# Reshaping a nanobody against a KfrB domain

The target was a KfrB domain-containing protein from Neisseria gonorrhoeae: MEAEKQRVLVLNKQHLFETEKDGKWITQAVKPAPANMKPGIYLLHTAKSPQDSVRYEGQIVFQNDSYVYQKTRQSIVTYPCPLSAPVPSVGEVV

The starting nanobody was: EVQLVESGGGLVQAGGSLRLSCVASGITLSIIFVAWYRQPPGNERDWVATIFNTRIYYADSVKGRFTVSRDNAKNTLYLQMNSLEPEDTATYYCWDAPNKIWGQGTLVTVSS

Backbone model:
């Protein structure tokens, strides 16, 4: 089986977490979007692990019980964040 | 061998202080995302404090009493714990997110 594709869709001030099944995106969760998060699509499954000794700057676009996702200028970087730590929060630019 | 090693734990009376250290070996401690967690006896591991880039975050239960810092030259993350309470009793762990590595833990016991 292929790995599950995951994205965030920001639309109408809503933050939709979606997974792909059989060629269709299925909404799994909806939350209010932070005011400073631009509408659009954030492809979480394309995220890369950070490189050693490289500092990344950008907006936090998603987090769950295991990972934090940061959108940089060119890509999404993911950080393991065990045990649902609430920081940095979605919408923060760090 | 790649590891994080915590130290500085021990037995302390309520109101006391301890300073924990987490020294990385075999890797450079992340300059971006490092954190402290703790696991009280018989309970789940809980988040304590995080350094992310230049931002520092604390759990509400420790804010004002605990201070996290790091010394990059010594490849070490610190947790200064003041005004300790019995509820702070736990094994304390450091976490380096980019390298996906936990320390082995140091036990802190706070007696009433």
């Amino acid at each position: 089986m292929e790995a599950e594709k995951q994205r965030v869709l920001v639309l109408n001030k809503q933050h939709l977490f979606e997974t792909e099944k059989d060629g269709k995106w299925i909404t799994q969760a909806v939350k209010p979007a932070p005011a400073n998060m631009k509408p659009g699509i954030y492809l979480l499954h394309t995220a890369k692990s950070p490189q050693d000794s490289v500092r990344y700057e950008g907006q936090i676009v998603f987090q769950n019980d295991s990972y934090v996702y940061q959108k940089t200028r060119q890509s999404i970087v993911t950080y393991p964040c065990p045990l649902s730590a609430p920081v940095p929060s979605v919408g923060e630019v760090v | 061998e790649v590891q994080l090693v915590e130290s500085g734990g021990g037995l302390v009376q309520a109101g006391g202080s301890l300073r924990l250290s987490c020294v990385a070996s075999g890797i450079t401690l992340s300059i971006i995302f490092v954190a402290w967690y703790r696991q009280p006896p018989g309970n789940e591991r809980d988040w304590v404090a995080t350094i992310f880039n230049t931002r520092i975050y604390y759990a509400d239960s420790v804010k004002g009493r605990f201070t996290v810092s790091r010394d990059n030259a010594k490849n070490t993350l610190y947790l200064q714990m003041n005004s300790l309470e019995p509820e702070d009793t736990a094994t304390y762990y450091c976490w380096d997110a980019p390298n996906k590595i936990w320390g082995q833990g140091t036990l802190v016991t706070v007696s009433s």

Numbering runs sequentially along each chain, without an antibody scheme. Every structure and outcome here reflects how a prediction model saw the interface, with nothing measured at the bench.

The site combined strands bearing target Y79, P80 and E92 to V94 with loops spanning P50 to Y56 and C81 to P88. The nanobody met it with all three CDRs and part of its framework. Both chains began with an R55, so keep those apart as we go.

## N99D

We began in CDR3, where N99 only grazed target D52. With aspartate there, predicted affinity fell. The model could not place this candidate reliably, perhaps because the two acids repelled each other.

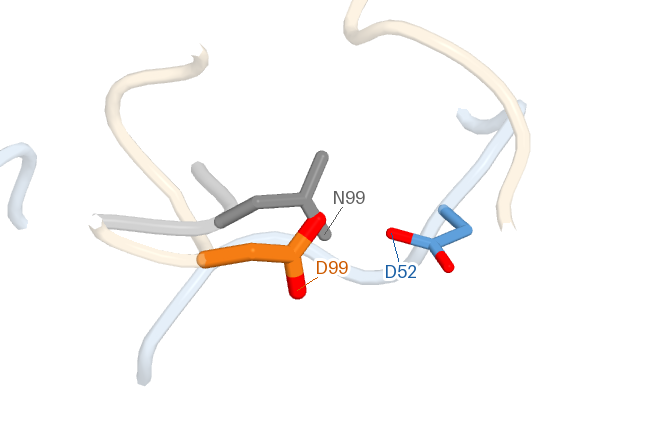
N99D beside target D52, with the old side chain gray, the new one orange and target residues blue. In every panel, a dashed line is a polar contact in that particular model; the discussion ignores those that don't recur across predictions.

## F52L

In CDR2, F52 rested against target Y79, P88 and V94. Leucine came out behind in the prediction. No dependable pose emerged, suggesting that this hydrophobic patch needed the broad aromatic ring.

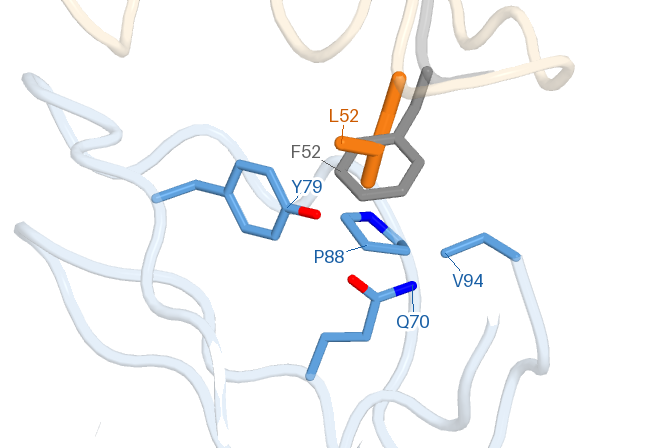
F52L with target Y79, P88 and V94.

## P98L

P98, in CDR3, lay against target P50. This substitution was expected to enhance affinity, and it made the best design so far. Leucine kept P50 and reached target Y79, probably burying more nonpolar surface.

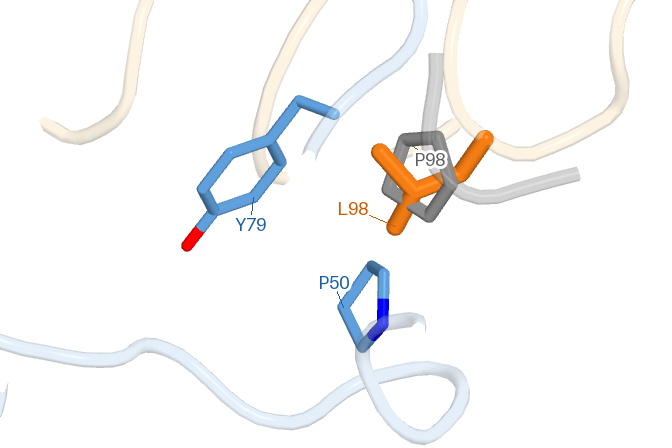
P98L with target P50 and Y79.

## I31Q, N53S and R55Y

In CDR1, I31 touched target S53 and made a backbone hydrogen bond to target R55. In CDR2, N53 bonded to the target's Y56 backbone, while the binder's R55 formed a salt bridge with target E92, bonded to the V93 backbone and leaned on V94. Predicted affinity fell sharply. The pose became uncertain; losing the salt bridge was one plausible cause among several.

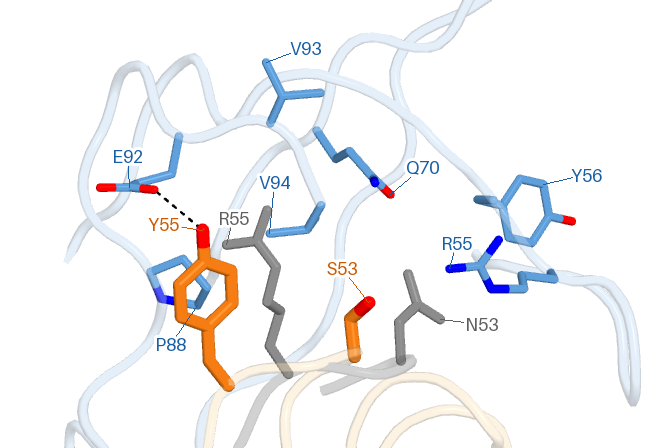
R55Y and N53S with target R55, Y56, E92 and V94.

## F33Y and R55N

F33, in CDR1, sat against target Y79 and C81, and the binder's R55 paired with target E92. This candidate came out behind in the prediction. Y33 kept both neighbors, but N55 hardly reached E92 or V94, making the lost charge pair the likelier explanation.

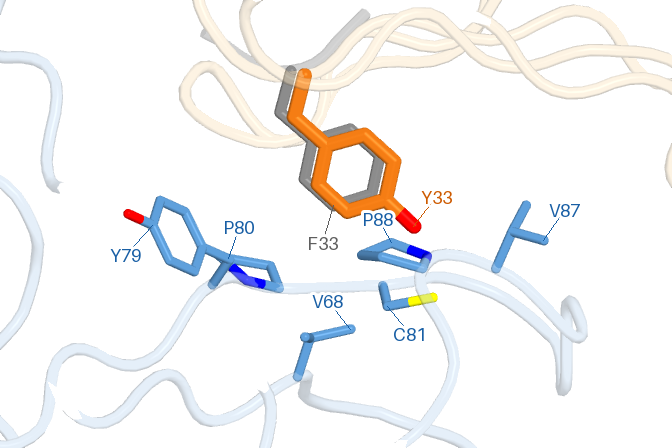
F33Y with target Y79 and C81.

## I32V

I32, in CDR1, contacted target V54, R55 and Y79. Predicted affinity held about level, and we kept isoleucine. The shorter valine lost V54, a contact that apparently mattered little.

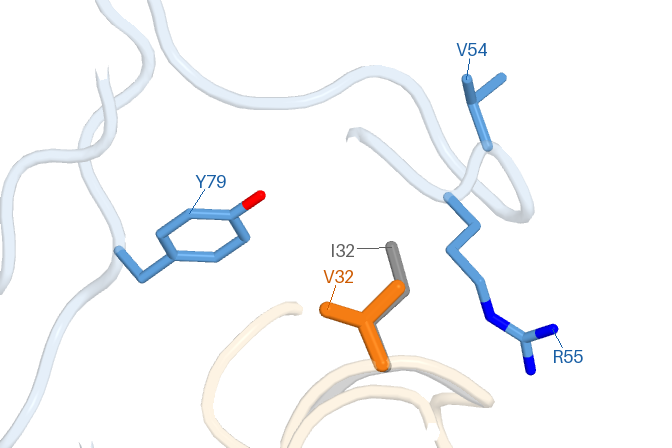
I32V with target V54, R55 and Y79.

## T50E, F52L and N53W

Within CDR2, T50 brushed target V87, F52 covered the patch at P88, and N53 bonded to the Y56 backbone. Together, the substitutions were expected to reduce affinity greatly. No binding mode was convincing. F52L had already hurt alone, and the added charge and bulk may have compounded it.

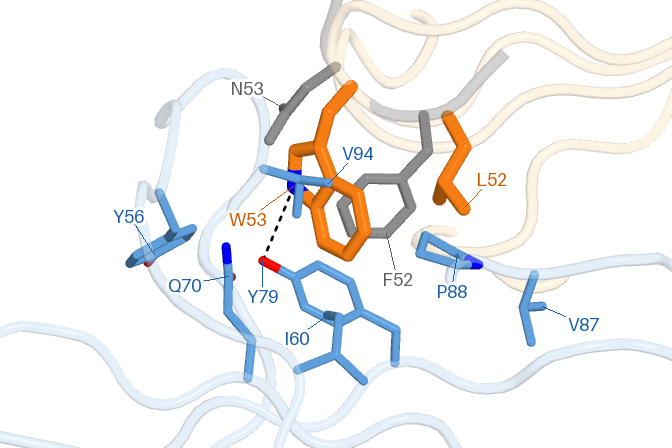
N53W and F52L with target Y56, Y79, P88 and V94.

## F52D and Y57F

Near F52 and its hydrophobic patch, CDR2's Y57 touched target V87 and P88 and hydrogen-bonded to E92. This pair came out far behind in the prediction. The pose was unreliable, plausibly because aspartate brought charge onto a nonpolar surface, though the hydroxyl was lost too.

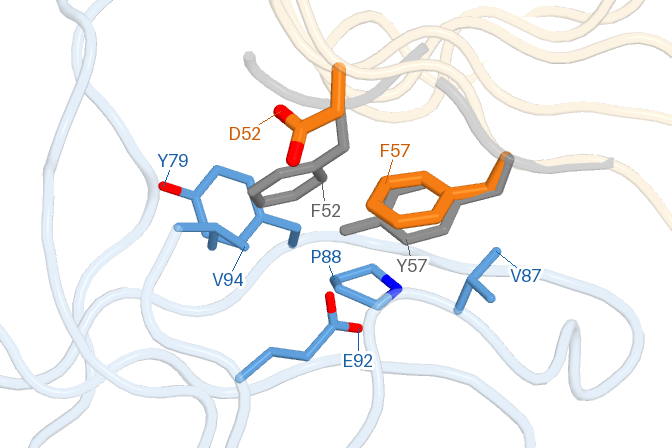
Y57F and F52D overlaid on the earlier design's pose, with target Y79, P88 and E92.

## N53I, Y57F and W95L

N53 and Y57 supplied hydrogen bonds to target Y56 and E92, while CDR3's W95 lay on target P82. Predicted affinity hardly moved, and the best design so far stood. I53 met target Y79 and V94, F57 lined P86 to P88, and L95 scarcely reached P82. New hydrophobic contact may have offset the missing bonds.

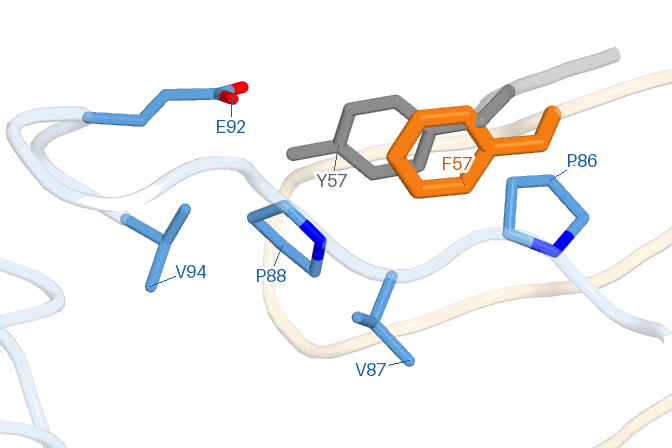
Y57F with target P86, V87, P88 and E92.

## F52I, Y57F and K100Q

F52 and Y57 shared target P88, and CDR3's K100 rested on target P80. Here predicted affinity fell steeply. The model found no trustworthy arrangement. Since Y57F had just been tolerated in other company, suspicion fell mainly on losing the F52 ring.

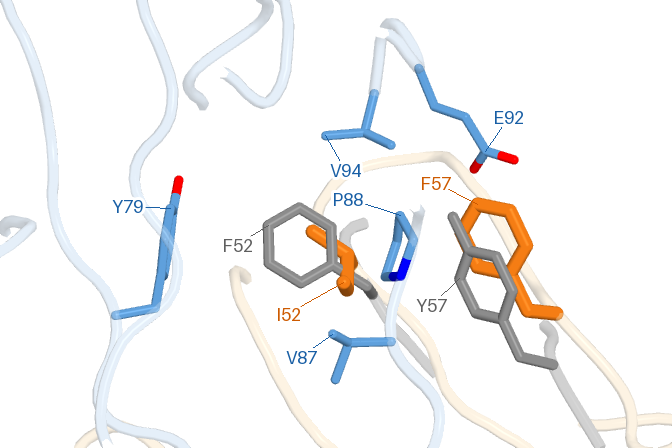
Y57F and F52I with target Y79, P88 and E92.

## I31L and N53D

I31 lay beside target S53 and R55, and N53 bonded to the target's Y56 backbone. The candidate finished far behind in the prediction. Its placement was doubtful, leaving no contacts to tell us whether the altered branching or the new charge was responsible.

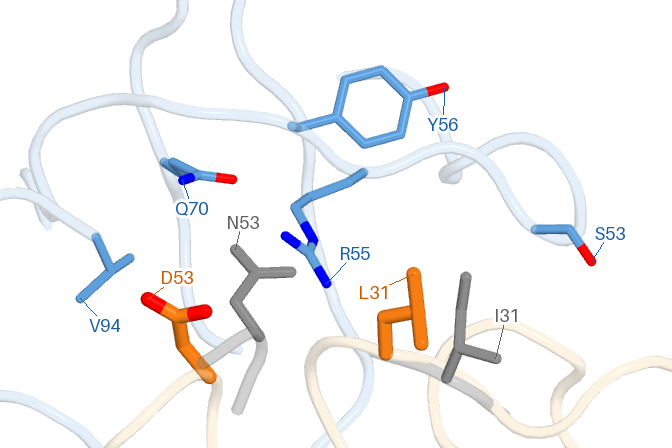
N53D and I31L with target S53, R55 and Y56.

## I32H and A97S

I32 touched target V54, R55 and Y79, while CDR3's A97 made only glancing contact with target P80. Predicted affinity rose substantially, giving a new best design so far. H32 met target P50, D52 and Y79 and hydrogen-bonded to the Q51 and V54 backbones; S97 bonded to the P80 backbone. Both polar side chains seemed to suit exposed backbone, but their contributions could not be separated.

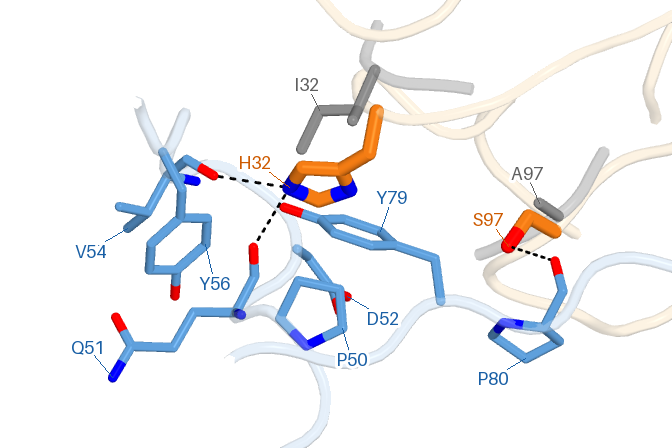
I32H and A97S with target Q51, V54, Y79 and P80.

## W95Y

W95 now lay across target P80 and P82. Tyrosine was expected to reduce affinity considerably. It held no consistent contact, and framework Y37 lost its bond to the target's P82 backbone. In this setting, the smaller ring apparently could not cover the prolines.

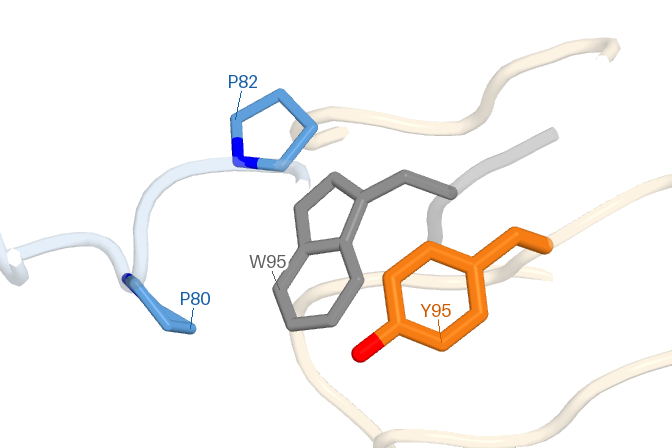
W95Y with target P80 and P82.

## L29F, I31Y and W95Y

In CDR1, L29 had no lasting target contact and I31 touched target S53 and R55; W95 still covered the prolines. This combination came out ahead in the prediction and became the best design so far.

Y31 spread along target S53, V54 and R55, Y95 found L83, and F29 still made no stable contact. Binder S30 gained a bond to the S53 backbone, while H32 let go of target P50, Q51 and D52. The interface seemed to have shifted enough to accommodate a substitution that had hurt alone.

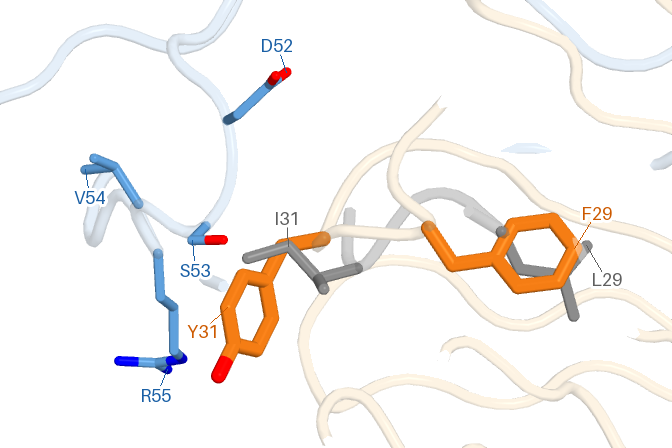
I31Y and L29F with target S53, V54 and R55.

## F33S

By now, F33 nestled among target V68, Y79, P82, V87 and P88. With serine, predicted affinity fell a long way. Only a faint contact with P82 survived, so a central hydrophobic space was probably left unfilled.

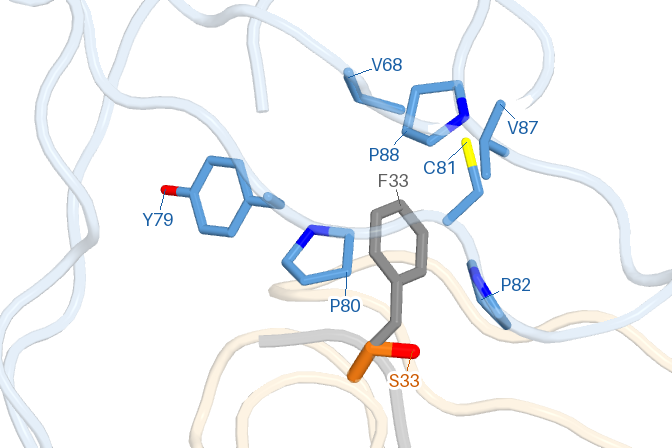
F33S with target V68, Y79, P82, V87 and P88.

## F52L and Y95G

F52 contacted target Y79 and P88, and Y95 contacted L83. Replacing both was expected to reduce affinity markedly. The model could not settle on a pose, consistent with the earlier cost of F52L, perhaps worsened by stripping the side chain at 95.

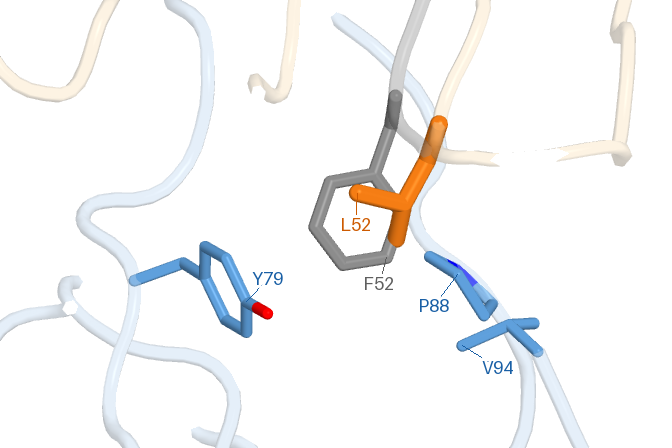
F52L with target Y79, P88 and V94.

## Y31I

Y31 stretched along target S53, V54 and R55. Restoring isoleucine put the candidate far behind in the prediction. I31 reached only target R55, S30 lost its hydrogen bond, and F33 lost target V68 and V87. This isolated the tyrosine's value: its ring likely steadied CDR1 against the loop.

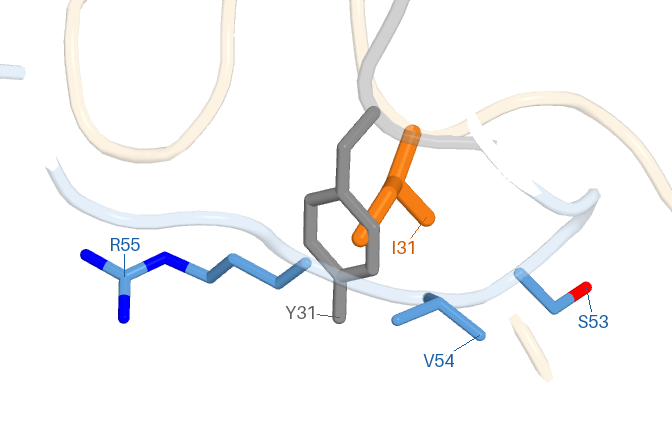
Y31I with target S53, V54 and R55.

## L98E

L98 sat against target P50 and P80. Predicted affinity fell heavily with glutamate. It merely skimmed those prolines and Y79, presumably because a carboxylate is costly to bury without a partner.

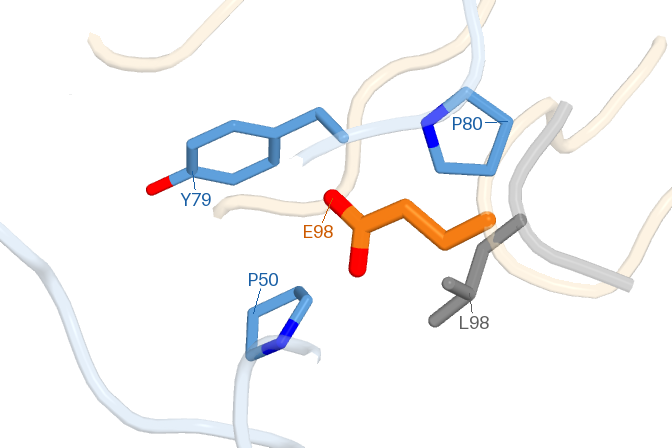
L98E with target P50, Y79 and P80.

## L98T and K100V

L98 bridged target P50 and P80, whereas K100 now only brushed P80. The pair came out far behind in the prediction. T98 kept just P50, V100 took up P80, and F33 lost target P82 and V87. Shortening residue 98 was a plausible cause, though not an isolated one.

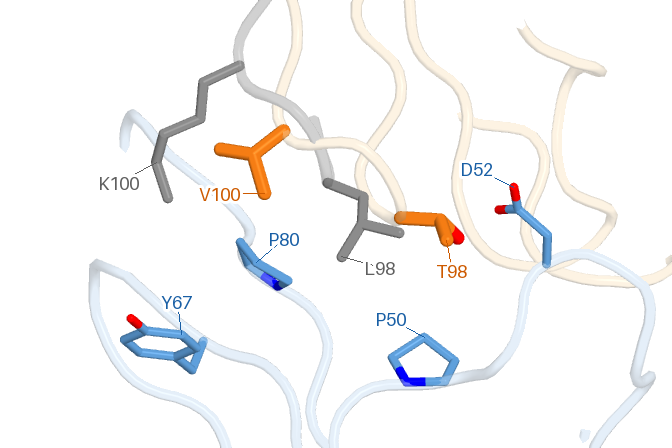
L98T and K100V with target P50 and P80.

## What this target wants

The best design overall carried L29F, I31Y, I32H, W95Y, A97S and P98L. Its interface was modelled confidently, and it came out far ahead of the start in the prediction.

Its sequence was: EVQLVESGGGLVQAGGSLRLSCVASGITFSYHFVAWYRQPPGNERDWVATIFNTRIYYADSVKGRFTVSRDNAKNTLYLQMNSLEPEDTATYYCYDSLNKIWGQGTLVTVSS

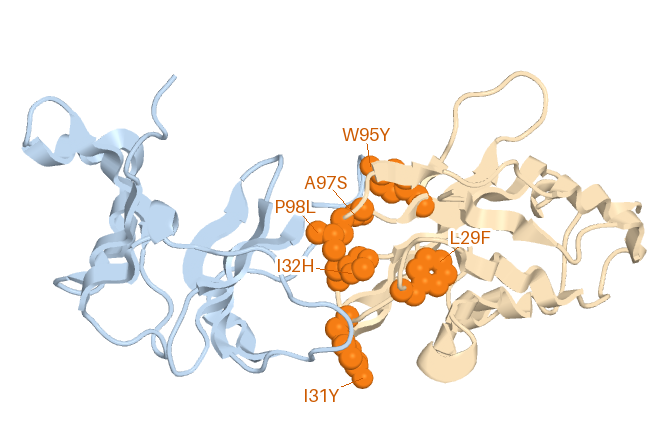
The final complex, with the target pale blue, the binder pale orange and side chains that differ from the start as orange spheres.

The predictions favor aromatic rings at binder positions 33 and 52, over the hydrophobic surface around target Y79 and P88. They also favor tyrosine at 31 along the target's S53 to R55 loop, and leucine at 98 against its P50 and P80.

Polar groups appear most useful where they have partners. Binder R55 paired with target E92, and both candidates replacing it fell behind, although each carried other substitutions. H32 and S97 helped as a pair, but their initial hydrogen bonds were absent from the final interface. Position 95 depended on its surroundings, and F29's contribution remained unknown.

What the predictions discourage is shrinking the side chains at 33 or 52, burying an acid at 98, or placing one at 99 beside target D52.